Client: The target is a cupin type-2 domain-containing protein from unclassified Nocardioides.

Target sequence: MVSIPVKVAIAEARDNEPHLLATDVESRVLPSGRALAELWRTGALVSGPSNEPDNEAFPGPDGARLWVLTVPPDGPNTPPFHATPTVDLGFVISGSVTLDVEGAAQLELGPGDAFVQSGQSHRWLNRGTEDVVIGVVVVGVAPTSSS

Starting minibinder: SFAEIANEFLDRFKEIVRAFGEAKDPDPEKLRAELVALQKESLKELGEEGDKKALESAMRYVDRIIAGASGPKDIAKALMDNAKTVQATLFMQI

Backbone model:
Amino acid sequence: MVSIPVKVAIAEARDNEPHLLATDVESRVLPSGRALAELWRTGALVSGPSNEPDNEAFPGPDGARLWVLTVPPDGPNTPPFHATPTVDLGFVISGSVTLDVEGAAQLELGPGDAFVQSGQSHRWLNRGTEDVVIGVVVVGVAPTSSS
Amino acid sequence: SFAEIANEFLDRFKEIVRAFGEAKDPDPEKLRAELVALQKESLKELGEEGDKKALESAMRYVDRIIAGASGPKDIAKALMDNAKTVQATLFMQI
Repeated sequence: MVSIPVKVAIAEARDNEPHLLATDVESRVLPSGRALAELWRTGALVSGPSNEPDNEAFPGPDGARLWVLTVPPDGPNTPPFHATPTVDLGFVISGSVTLDVEGAAQLELGPGDAFVQSGQSHRWLNRGTEDVVIGVVVVGVAPTSSS
Repeated sequence: SFAEIANEFLDRFKEIVRAFGEAKDPDPEKLRAELVALQKESLKELGEEGDKKALESAMRYVDRIIAGASGPKDIAKALMDNAKTVQATLFMQI
């Protein structure tokens, strides 16, 4: 997989002054062969010290990350059904991807289509021949007991 | 393959948790040790042996689940219900 840097523009206050930061972010190849560019992250936005440590895979509760995910065509390394302790909100940037919700439905999404994934068991499938590119905000949630 | 290793992890995770929930004298420390061993073995199969951050992240999630539960049967149920989430955390499945 050949990765192209993803440009991100971040508008924020620095020393009480407005700043616009622009940078190019390289993608990291994950164990599945998917590529991930993490463009931004934050801890909990509510005041007070966070007692949740940083998680390598996902943000802690009320933290968030902005990602671009590149999904190669399906193969032996396509991840199986999984669930995450997150709410994922995003759009398909390019290509056609299938969101497969275990025990419910499959839905094909194309460029400009949006999705919300609220931690249910799912998988992303790329049944085409080209990479799919997805933009997503991943918001951390606390684990829950099922009763 | 990645998918095969991830599925095997999930199956073995569920077996360990089920055995704990059915034990006459369940031992949460033994459960935790067995889950750590499974996670290390799975990372080794992926060629990710020594990835301490992935292991720490998955175990913090397990520990949080255990802390929220009331007794061994509740621990087993909560871990079973969150097995796919532990898998996703360890394997960085997006």

Consultant: All structures here are modelled, and every verdict on binding is a prediction drawn from them, not a measurement.

Client: What does K84E do in the binder's fourth helix?

Consultant: Predicted binding stays about level. Lys84 rests against the target's His82 and forms a salt bridge with its Glu102. Glutamate puts a like charge beside Glu102 but hydrogen-bonds to the target's Ser121, which may compensate. We keep lysine.

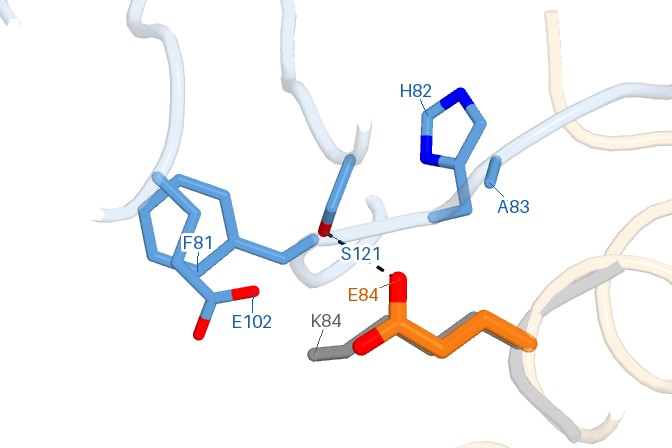
K84E near the target's His82, Glu102 and Ser121, with the old side chain gray, the new one orange and target residues blue. Throughout, dashed lines are the polar contacts of just the one model drawn; a bond that most other predictions lack is treated as absent in the text.

Client: And F2M, in the first helix?

Consultant: That design comes out behind in the prediction. Phe2 lies against the target's Pro31, Ser32, Asn77 and Pro79, and its backbone hydrogen-bonds to Asn77. With methionine, the model cannot place the binder reliably. A flexible chain may be a poor substitute for a flat ring against prolines.

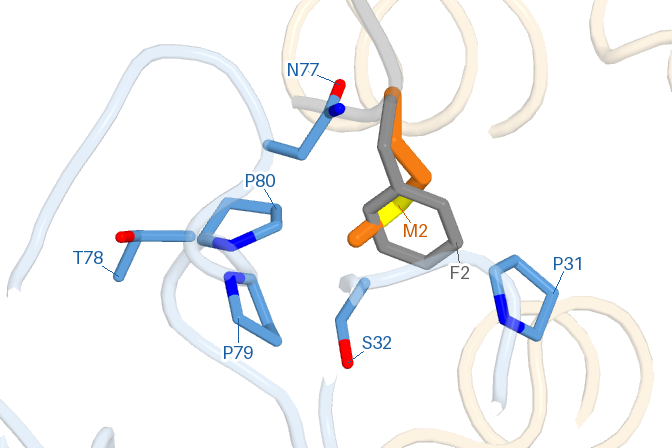
F2M with the target's Pro31, Ser32, Asn77 and Pro79.

Client: What about F2I?

Consultant: It is a poorer predicted binder than the working design. Again there is no dependable pose, so I cannot describe new contacts. Being hydrophobic is apparently not enough here.

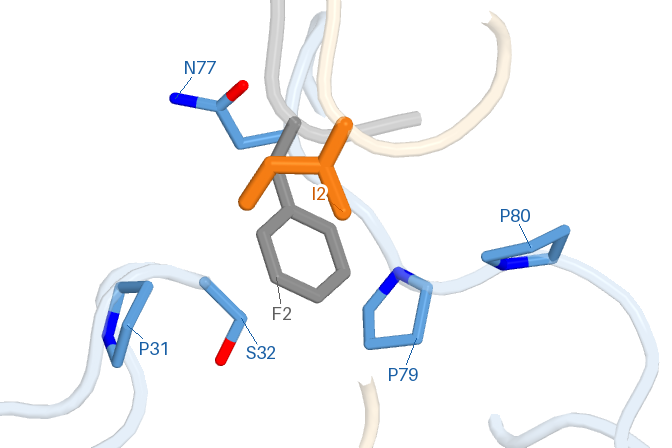
F2I beside the target's Pro31, Asn77 and Pro79.

Client: How does D81A fare, in the fourth helix?

Consultant: The prediction hardly moves. Asp81 only grazes the target's Ser146, and alanine has no lasting contact. Elsewhere, the binder's Lys53 gains a salt bridge to the target's Asp54 while Lys84 loses its packing on the target's His82. The aspartate seems dispensable, but the replacement isn't adopted.

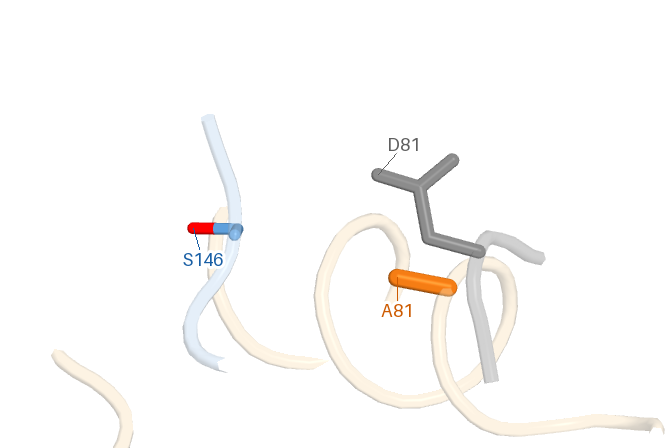
D81A and the target's Ser146.

Client: And I65T, in the third helix?

Consultant: Predicted binding is much the same. Ile65 leans on the target's Pro143, a contact the smaller, polar threonine gives up. The binder's Arg60 and Ile94 pick up the target's Asn55 and Leu36, respectively, perhaps offsetting that. We still hold the starting sequence.

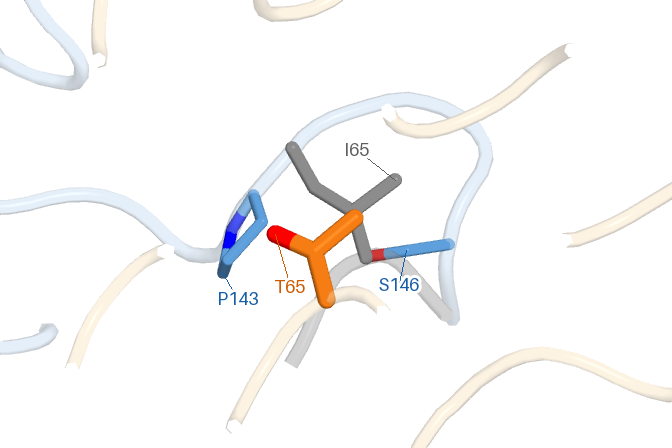
I65T near the target's Pro143 and Ser146.

Client: What happens with Q87L, in the fourth helix?

Consultant: It is predicted to boost binding and becomes the working design. Local contacts don't explain why: glutamine skims the target's Pro80, Phe81 and His82, and leucine skims just the latter two. Farther off, the binder's Lys53, Arg60 and Met92 gain contacts with the target's Asp54, Asn55 and Leu36, respectively, while Tyr61 leaves the target's Pro143. Leucine favors helices, so the effect may be indirect.

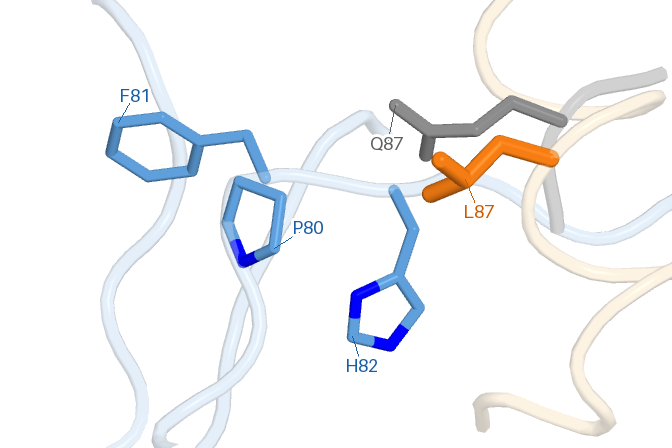
Q87L alongside the target's Pro80, Phe81 and His82.

Client: And Q93L, in the binder's C-terminal loop?

Consultant: This design comes out ahead in the prediction, so the working design now carries Q87L/Q93L. Both side chains sit against the target's Pro79 and His82. Leucine probably suits those rings because it covers them without burying a polar amide. The gain comes despite the binder's Met92 losing touch with the target's Leu36.

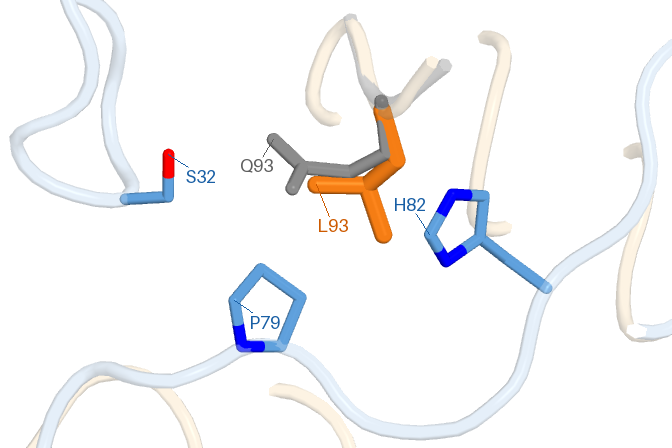
Q93L with the target's Ser32, Pro79 and His82.

Client: What does L93Y do at that same spot?

Consultant: It is predicted to diminish binding sharply. Tyrosine still meets the target's Pro79 and His82, but the binder's Ile94 loses a backbone hydrogen bond to the target's Trp124, and Asn7 and Lys53 come off the target's Pro80 and Asn55. The bulkier ring may disturb how the binder sits. Leu93 stays.

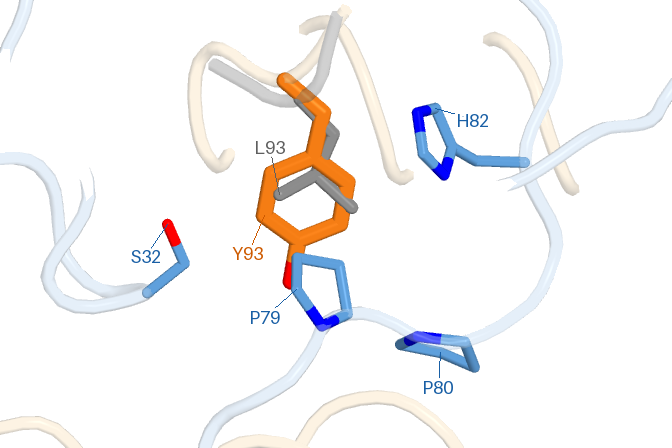
L93Y among the target's Pro79, Pro80 and His82.

Client: How about F91I, at the end of the fourth helix?

Consultant: It falls behind the working design in the prediction. Phe91 rests on the target's Pro31, which the shorter isoleucine doesn't consistently reach. The binder's Leu46 and Glu48 meet that proline instead, while Ala3 and Ser57 lose hydrogen bonds to the target's backbone. The ring's reach seems to matter.

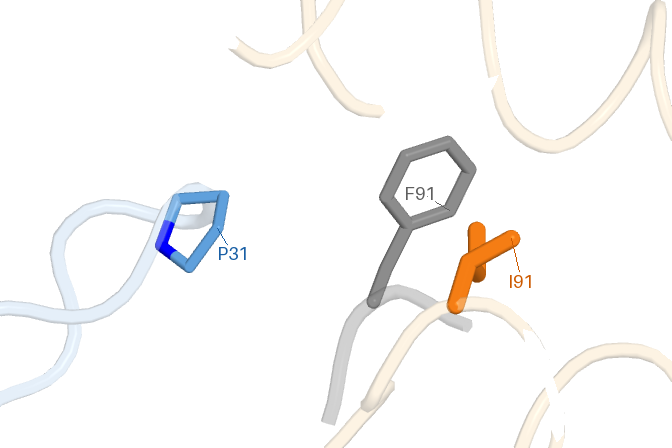
F91I and the target's Pro31.

Client: And F2L, back in the first helix?

Consultant: Predicted binding drops. Leucine preserves the contacts with the target's Pro31, Ser32 and Asn77 but misses Pro79. The binder's Ala3 and Asn7 also lose the target's Pro76 and Pro80. Taken with methionine and isoleucine, this suggests phenylalanine's broad ring spans these loops best.

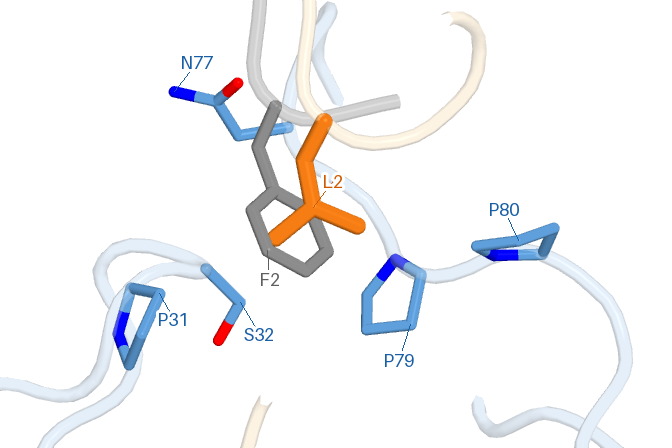
F2L beside the target's Pro31, Ser32, Asn77 and Pro79.

Client: What comes of F91Y?

Consultant: The prediction is essentially a tie. Tyrosine lies on the target's Pro31 as phenylalanine does, consistent with an aromatic ring being the useful feature and the hydroxyl adding little. We retain Phe91.

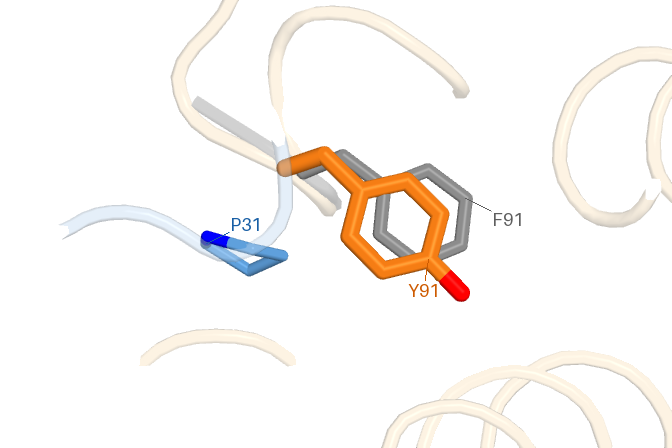
F91Y with the target's Pro31.

Client: And A88W, in the fourth helix?

Consultant: That is a far poorer predicted binder. Ala88 tucks its methyl group against the target's Phe58 and His82. Tryptophan leaves the model without a trustworthy pose, plausibly because its double ring cannot fit there.

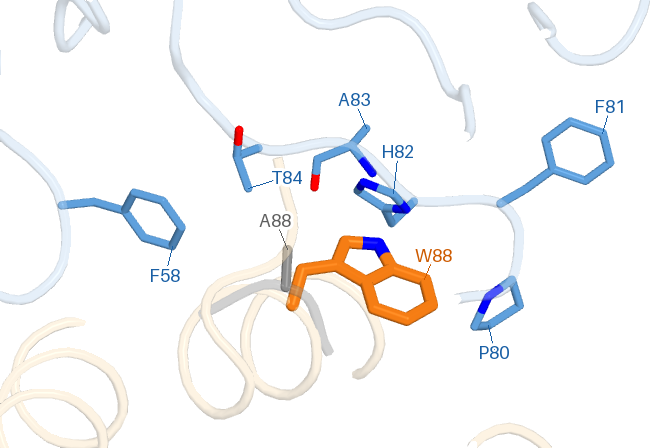
A88W amid the target's Phe58, His82 and Thr84.

Client: What does A3F do in the first helix?

Consultant: It leaves predicted binding roughly unchanged. The backbone hydrogen bond to the target's Pro76 survives, and the ring adds packing on Pro79 and Pro80. However, the binder's Lys53 and Ile94 lose the target's Asn55 and Leu36, possibly cancelling the benefit. Ala3 remains.

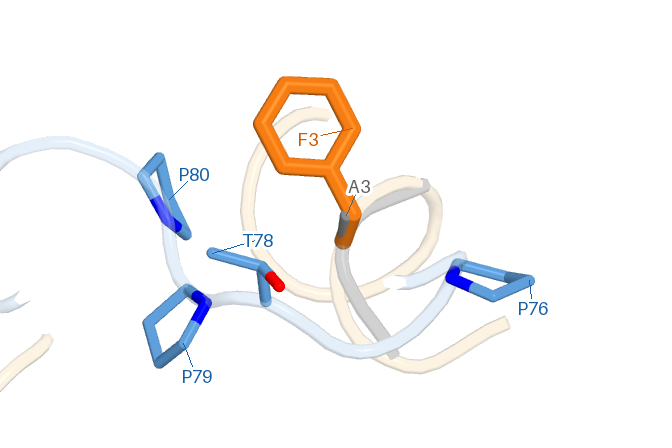
A3F near the target's Pro76, Pro79 and Pro80.

Client: How does A88K compare?

Consultant: It comes out far behind in the prediction, and no convincing pose emerges. Lysine would bring length and charge to the spot by the target's Phe58 and His82 where alanine fits, and either could be the trouble.

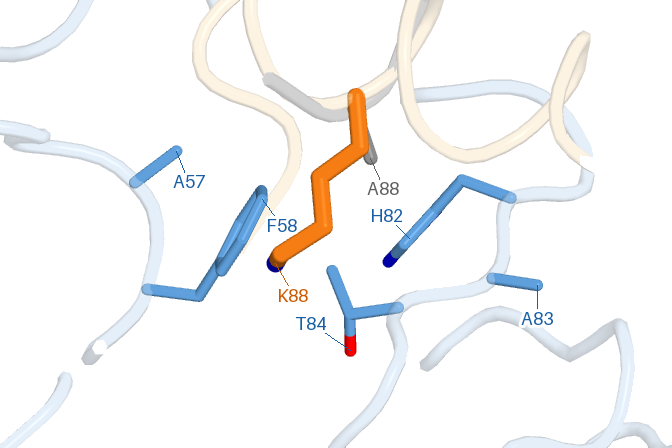
A88K with the target's Phe58 and His82.

Client: And A88V?

Consultant: Predicted binding falls steeply. Valine touches the target's Thr84 instead of Phe58 and His82, and the binder shifts: its Ser1 leaves the target's Pro76, and its Phe2 leaves Pro31. Even a modest, uncharged increase in size seems too much.

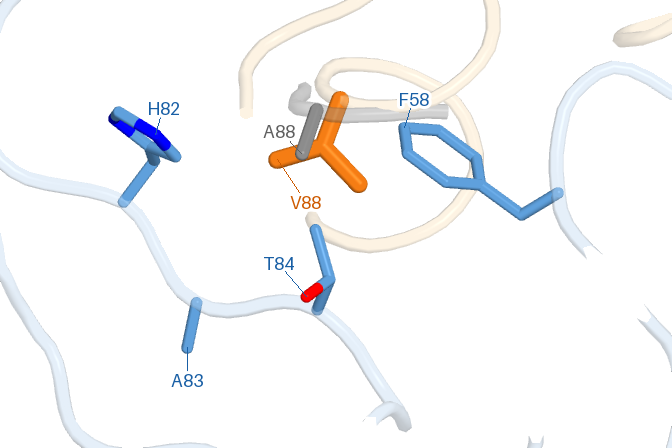
A88V beside the target's Phe58, His82 and Thr84.

Client: What about A88L?

Consultant: This design is also a much poorer predicted binder. Leucine likewise trades the target's Phe58 and His82 for Thr84, with the binder displaced and the same Ser1 and Phe2 contacts lost. Leucine is comfortable in helices, so crowding is the likeliest explanation shared by the replacements of Ala88.

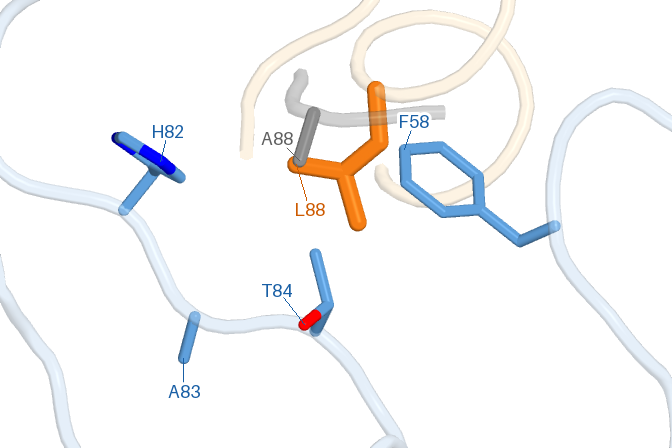
A88L near the target's Phe58, His82 and Thr84.

Client: Which design is best overall?

Consultant: The one carrying Q87L/Q93L. It is a far better predicted binder than the start, and its interface is modelled with confidence.

Its sequence: SFAEIANEFLDRFKEIVRAFGEAKDPDPEKLRAELVALQKESLKELGEEGDKKALESAMRYVDRIIAGASGPKDIAKALMDNAKTVLATLFMLI

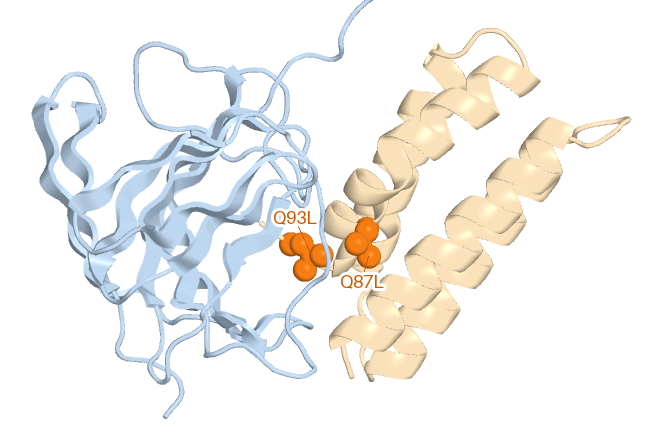
The whole final complex, with the target pale blue, the binder pale orange and the side chains changed by Q87L/Q93L as orange spheres.

Client: So what does this target want from a binder?

Consultant: The predictions favor closely fitted nonpolar side chains against its prolines and aromatic rings. On the binder, that means phenylalanine at 2, an aromatic ring at 91, tiny alanine at 88 and leucine at 93. Leucine is also favored at 87, for less obvious reasons.

Other modelled contacts go untested. The binder's Met92 and Ile94 nestle against the target's Trp67, and Ile94's backbone hydrogen-bonds to the target's His82, His122 and Trp124. The binder's Ser57 and Arg60 make polar contacts with the target's Glu56.

Binder positions 3, 65, 81 and 84 each tolerate the replacement tried. The predictions argue against enlarging Ala88, putting tyrosine at 93, or exchanging the rings at 2 and 91 for aliphatic chains.